Researcher: The target is a BMC domain-containing protein from Actinomycetes: MDPMSDKARIIQEFVPGKQVTLAHIIANADQQLFAKIGLMDKTAGSVAVLTLTPGEAAIIGGDIATKSSAVQLAYVDRFSGSLLLVGQLSDIETAVRDVVDTLRDVLGFTPAPITRT

The starting nanobody, numbered sequentially, is: EVQLVESGGGLVQPGGSLRLSCAASGRTVDDLNMAWFRQAPGQEREFVAGIIAGGTSTLYADSVRGRFTNSRDNSKNTLYLQMNSLRAEDTAVYYCAATPSDEYVFLSGRESYDYWGQGTLVTVSS

Here is the predicted structure of the unmutated complex.
Amino acid sequence: MDPMSDKARIIQEFVPGKQVTLAHIIANADQQLFAKIGLMDKTAGSVAVLTLTPGEAAIIGGDIATKSSAVQLAYVDRFSGSLLLVGQLSDIETAVRDVVDTLRDVLGFTPAPITRT
Amino acid sequence: EVQLVESGGGLVQPGGSLRLSCAASGRTVDDLNMAWFRQAPGQEREFVAGIIAGGTSTLYADSVRGRFTNSRDNSKNTLYLQMNSLRAEDTAVYYCAATPSDEYVFLSGRESYDYWGQGTLVTVSS
């Protein structure tokens, strides 16, 4: 039994620099937000903003989210690790929870609390 | 330098189907964030569908969601738009747009895209 390997597994299998730095839900986004991102025919809906480190994880987070529920990925920035999801509130809540939980449990990310407005 | 060439437009009856192609050169389509926009006469160019580089999920405008399917074929270096249940209001010139994977992208934002094709006309008419 390798003591250093066992301690890493027991304490937490975190890969250094892997974390969710923001997970936020805008429950009732208005038309002005959707118009600014080019979704001109969308008048209401929910939006999630996630920021992940390292920035390349934004693609992974987006993939988890869009496979989890009927949310759609509307923005990605691989340098900052930011992504934006659009959908109905229940779908957004499901997708954000699944992203945070999967990144924590499978990929060893440090999670963040899911916040709401 | 990325170049994009759209094809597959034409005349189709309401309720019909059409598949558009956007052949890319200069970069692999897997390294491009790509989108379809359309422009009807007298209207501004509007977002139809977009796909993130290296990914398979597509953002759709609400007006086409459920009827159009966006997909990438890396072996042919081509983006496709399968358009089903076509309506008269889908009549437009359809443009393919792209920006490299290392750029920011709002998929539905015209200003996110560096490269544009010349367009292919789709006419939905009885």

Modeller: Every structure and outcome here is a computed prediction, not a laboratory measurement.

Researcher: The first trial is Tyr104Gly in the binder's CDR3, where the tyrosine rests against target Asp77. What happens?

Modeller: It is expected to enhance affinity and becomes the working design. Glycine only grazes target Tyr75, Val76 and Asp77, while binder Ser101 gains a hydrogen bond to target Arg78. Removing the bulky ring may let the loop settle better.

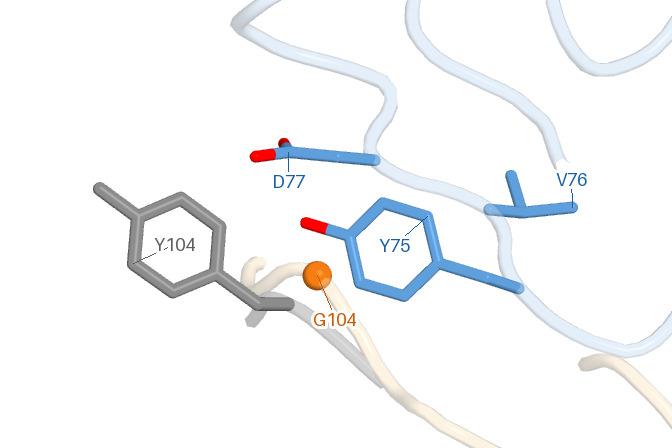
Tyr104Gly beside target Tyr75, Val76 and Asp77, with the old side chain gray, the new residue orange and the target blue. Throughout, dashed lines are the polar contacts of just the one model drawn; a bond that most other predictions lack is treated as absent in the text.

Researcher: What about Asp102Phe with Ser108Trp in CDR3? Asp102 has no stable contact, while Ser108 hydrogen-bonds to the backbone of target Ile37 and lies against target Gly38 and Leu39.

Modeller: The pair is expected to reduce affinity greatly. No reliable binding arrangement emerges, and this trial cannot separate the two effects.

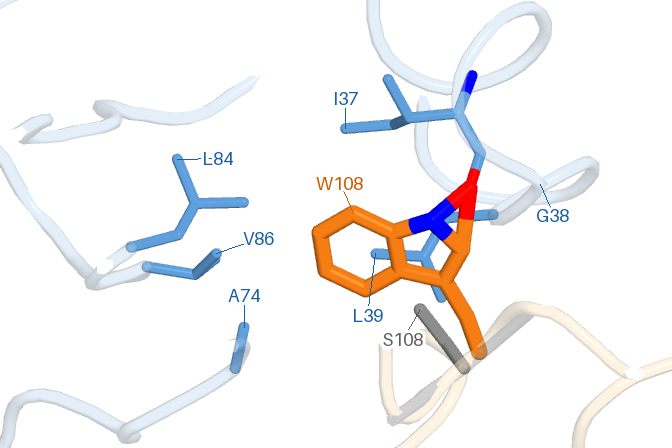
Ser108Trp near target Ile37, Gly38, Leu39 and Ala74.

Researcher: And Ser108Trp alone, replacing those same serine contacts?

Modeller: Again, a large reduction in affinity is expected. Tryptophan is enough to leave the binder's placement uncertain, probably because it cannot fit so close to the target loop.

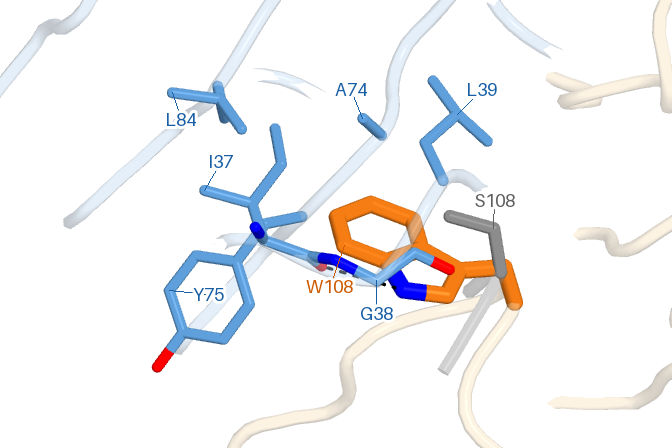
Ser108Trp near target Ile37, Gly38, Leu39 and Tyr75.

Researcher: Next come Ser57Thr and Asp102Ser. Ser57, in CDR2, touches Thr66 on a target helix, and Asp102 has no steady partner.

Modeller: Together they are expected to reduce affinity. Thr57 reaches target Leu73 as well as Thr66, and Ser102 stays unengaged. Binder Asp62 stops packing against target Lys42, and binder Ser101 loses its bond to target Arg78. Those losses may outweigh the gain, though neither substitution can be singled out.

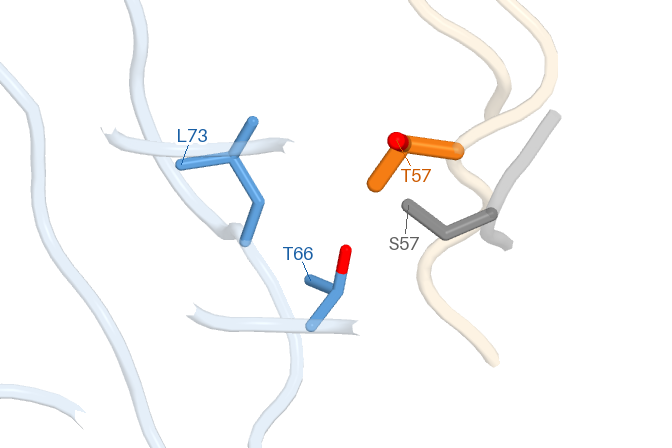
Ser57Thr beside target Thr66 and Leu73.

Researcher: How about Phe106His with Ser108Asp? Phe106, in CDR3, lies against target Ile37 and Tyr75, and Ser108 meets target Ile37 through Leu39.

Modeller: They are expected to reduce affinity sharply, and the binder has no dependable placement. Histidine may weaken a hydrophobic contact, while aspartate may bury a charge near the target backbone. Either could be responsible.

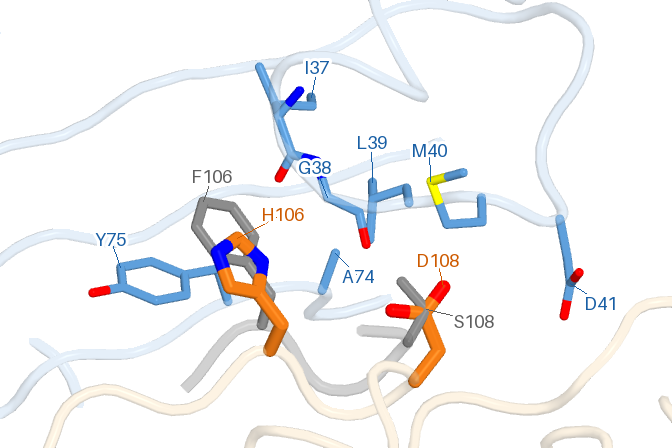
Phe106His and Ser108Asp near target Ile37 through Asp41, Ala74 and Tyr75.

Researcher: What does Leu59Ile do? This CDR2 leucine sits against target Leu39, Gln72 and Ala74.

Modeller: It is expected to reduce affinity. Isoleucine keeps those partners and adds target Leu73, and binder Ser57 gains a hydrogen bond to target Thr66, so the contacts do not explain the loss. Branching closer to the backbone may fit less comfortably.

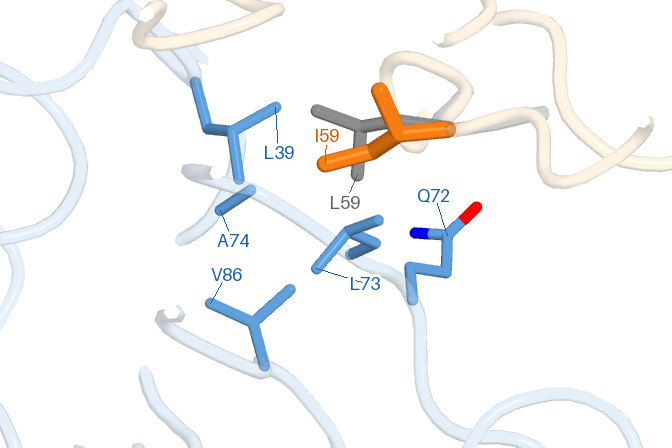
Leu59Ile among target Leu39, Gln72, Leu73, Ala74 and Val86.

Researcher: And Thr58Ile with Asp102Lys? Thr58, in CDR2, just brushes target Gln72, and Asp102 makes no lasting contact.

Modeller: Affinity is expected to stay about the same, so the working design still carries only Tyr104Gly. Ile58 still brushes target Gln72, Lys102 finds no partner, and binder Ser57 picks up target Leu73. Both substituted positions seem peripheral, which could explain why even a charge reversal is tolerated.

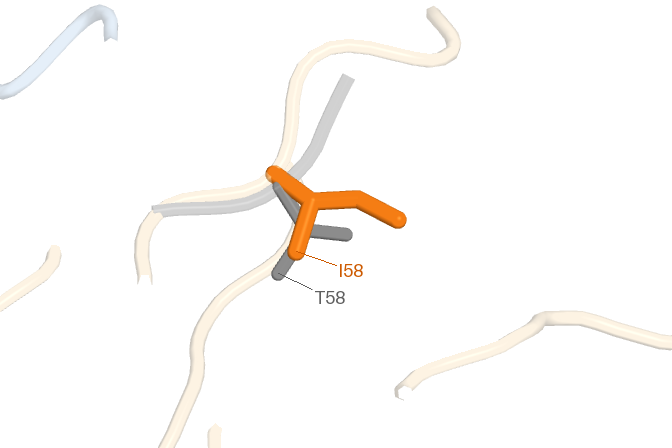
Thr58Ile, with no target residue near enough to draw.

Researcher: Take Gly104Pro with Gly109Leu in CDR3. Gly104 skims target Tyr75 through Asp77, and Gly109 shares a backbone hydrogen bond with target Ile37.

Modeller: This pair is expected to enhance affinity, and both join the working design. Pro104 nestles against target Tyr75 and Asp77, and Leu109 against target Ile37 and Gly38, although binder Ser101 loses its bond to target Arg78. Proline may stiffen the loop without tyrosine's bulk, and leucine may bury hydrophobic surface, but their separate contributions are unknown.

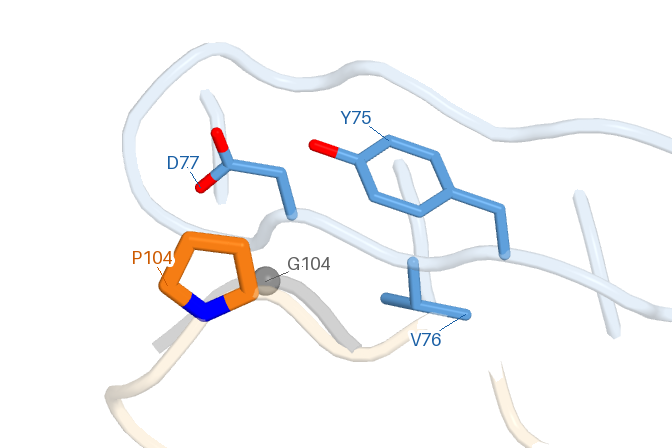
Gly104Pro beside target Tyr75, Val76 and Asp77.

Researcher: What about Leu107Glu? This CDR3 leucine pairs its backbone with that of target Ala74.

Modeller: It is expected to reduce affinity greatly. The binder adopts a different pose, with Glu107 making a backbone hydrogen bond to target Glu93 and a salt bridge with target Arg116. The original site probably accommodates a charge poorly.

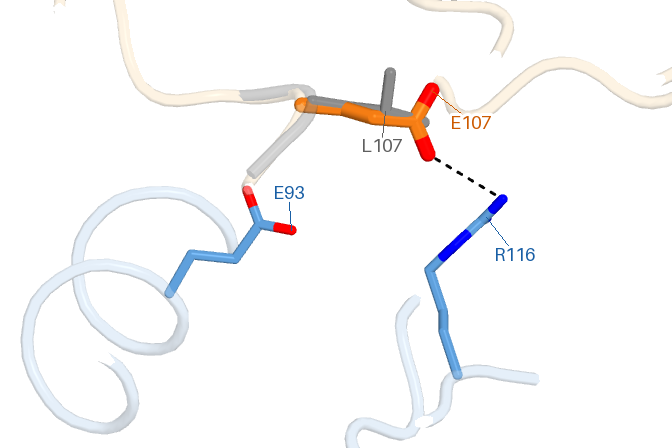
Leu107Glu near target Glu93 and Arg116, with the old binder laid onto the new pose.

Researcher: Next are Ser101Gln and Ser108Ala. Ser101, in CDR3, now hardly reaches target Arg78. Ser108 still bonds to the backbone of target Ile37 and touches target Gly38 and Leu39.

Modeller: They are expected to enhance affinity, and both are carried forward. Gln101 makes a backbone hydrogen bond to target Arg78, while Ala108 keeps the serine's packing without its hydrogen bond. Small size may matter more than a hydroxyl at 108, though either substitution could supply the gain.

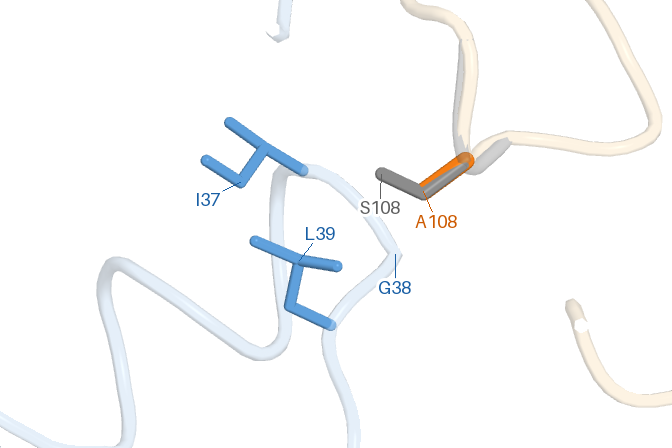
Ser108Ala beside target Ile37, Gly38 and Leu39.

Researcher: How do Leu107Thr and Leu109Arg fare? Leu107 has its backbone bond with target Ala74, and Leu109 covers target Ile37 and Gly38.

Modeller: A large reduction in affinity is expected. Thr107 only skims target Ala74 and Tyr75. Arg109 touches target Ile37 and bonds to the backbone of target Lys36, while binder Ala53 loses its backbone bond to target Arg78. As with glutamate, a polar residue at 107 may unsettle the strand pairing, but arginine could share the blame.

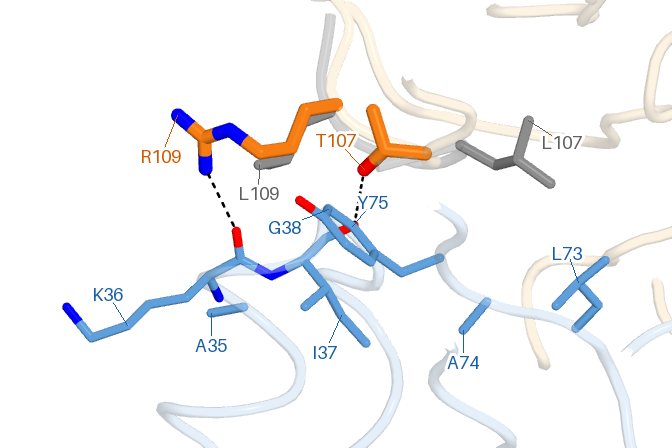
Leu107Thr and Leu109Arg near target Lys36, Ile37, Ala74 and Tyr75.

Researcher: And Val105Tyr with Phe106Arg? Val105 pairs backbones with target Val76, and Phe106 contacts target Ile37 and Tyr75.

Modeller: These are expected to reduce affinity sharply. Tyr105 preserves the backbone bond, but Arg106 retains only target Tyr75. Losing hydrophobic contact with target Ile37 is a plausible cause, as is the added bulk at 105.

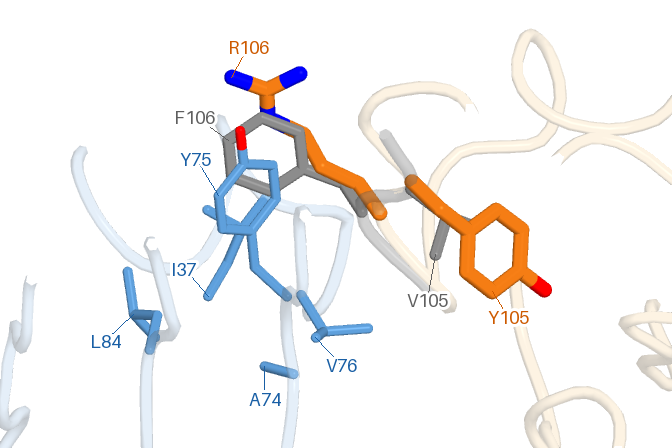
Val105Tyr and Phe106Arg near target Ile37, Tyr75 and Val76.

Researcher: What does Leu59Tyr do where leucine meets target Leu39, Gln72 and Ala74?

Modeller: It is expected to reduce affinity greatly. Tyrosine adds target Leu73 and Val86, but binder Phe47 loses target Leu39, and backbone bonds disappear between binder Ala53 and target Arg78 and between binder Asp62 and target Asp41. The larger ring may push the surrounding interface apart.

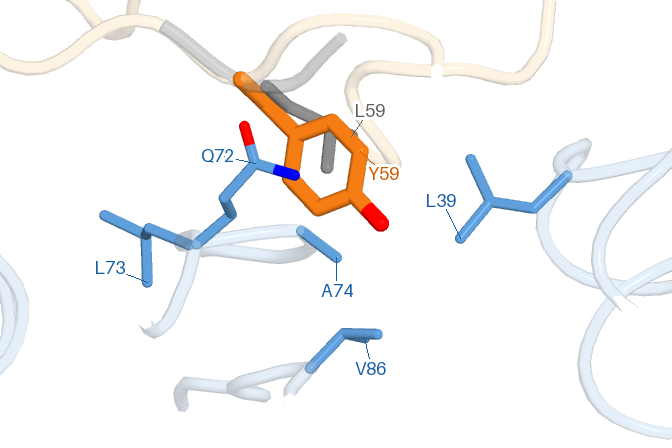
Leu59Tyr among target Leu39, Gln72, Leu73, Ala74 and Val86.

Researcher: And Leu59Val, starting from those same leucine contacts?

Modeller: Valine is expected to reduce affinity. It touches only target Gln72, and is probably too short to reach target Leu39 and Ala74.

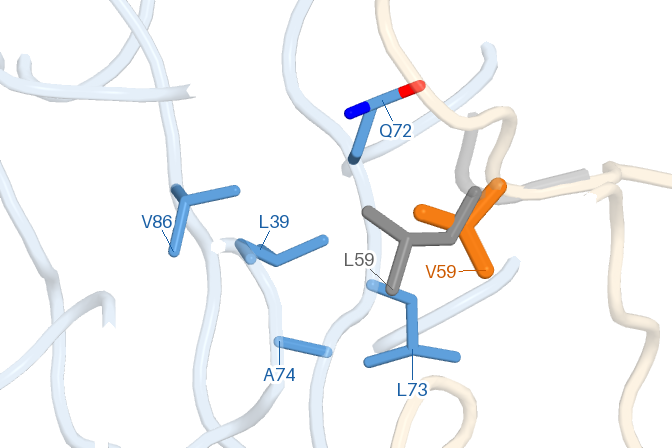
Leu59Val with target Leu39, Gln72, Leu73, Ala74 and Val86.

Researcher: Consider Ile52Met with Phe106Asn. Ile52, in CDR2, rests on target Leu73 and Val76, and Phe106 on target Ile37 and Tyr75.

Modeller: The combination is expected to reduce affinity by a large margin. Both positions keep their partners, and Met52 adds target Tyr75. However, binder Ala53 loses its bond to target Arg78, and binder Arg65 loses target Ala70 and Gln72. Small, polar asparagine may replace an aromatic ring poorly, though methionine could also shift the fit.

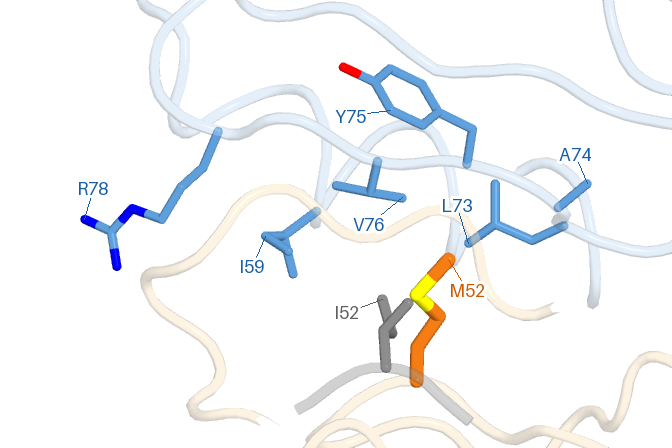
Ile52Met near target Leu73, Tyr75, Val76 and Arg78.

Researcher: What about Leu59Tyr with Leu109Gly? Leu59 contacts target Leu39, Gln72 and Ala74, and Leu109 contacts target Ile37 and Gly38.

Modeller: They are expected to reduce affinity greatly. Tyr59 again adds target Leu73 and Val86, while Gly109 scarcely reaches the leucine's partners. Binder Asp62 and Ser63 lose backbone bonds to target Asp41, and Asp62 no longer packs against target Lys42. Tyrosine alone already brings a large predicted loss, so glycine's share is unclear.

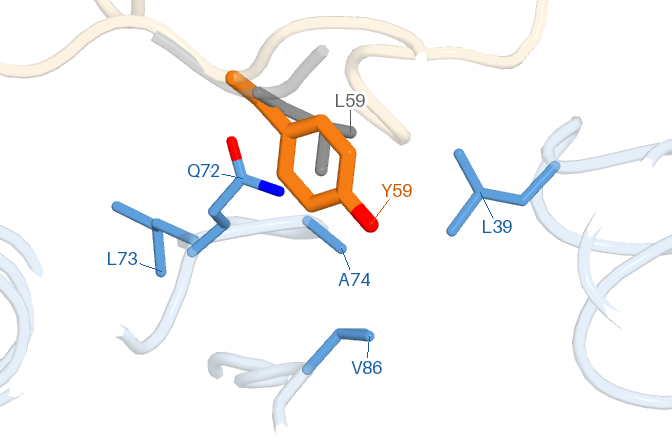
Leu59Tyr beside target Leu39, Gln72, Leu73, Ala74 and Val86.

Researcher: Which design is best overall?

Modeller: The working design with Ser101Gln, Tyr104Pro, Ser108Ala and Gly109Leu. Together these are expected to enhance affinity greatly over the start, and the interface is predicted with confidence. Its sequence is: EVQLVESGGGLVQPGGSLRLSCAASGRTVDDLNMAWFRQAPGQEREFVAGIIAGGTSTLYADSVRGRFTNSRDNSKNTLYLQMNSLRAEDTAVYYCAATPQDEPVFLALRESYDYWGQGTLVTVSS

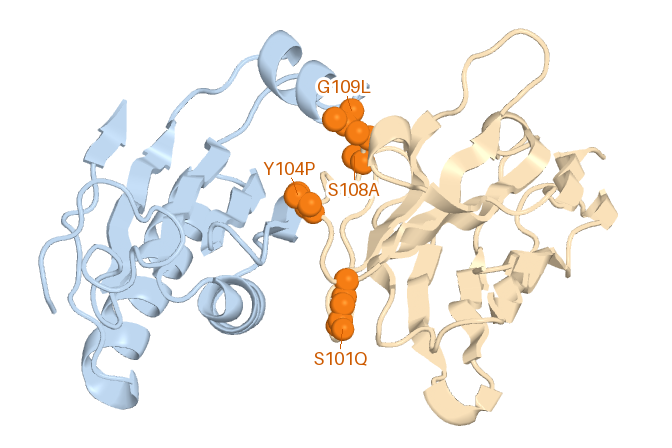
The whole final complex, with the target pale blue, the binder pale orange and side chains that differ from the start as orange spheres.

Researcher: What does this target want from a binder?

Modeller: The predictions favor a CDR3 that pairs with the target strand, through backbone bonds from binder Val105 and Leu107 to target Val76 and Ala74. They favor hydrophobic Phe106, Leu107 and Leu109, with Phe106 and Leu109 covering target Ile37, along with a compact residue at 104 and a small one at 108.

In CDR2, leucine is preferred at 59 over isoleucine, valine and tyrosine, and hydrophobic Ile52 covers target Leu73 and Val76. Binder Ala53 and Gln101 hold target Arg78 through backbone bonds. The framework takes part too, with Phe47 on target Leu39, Asp62 and Ser63 at the target's Asp41–Lys42 loop, and Tyr60 and Arg65 at target Gln72.

The predictions argue against bulky rings at binder positions 59, 104 and 108, against a negative charge at 107 and, from paired substitutions only, against polar replacements for Phe106. They also disfavor gaining contacts at one position at the expense of those around it.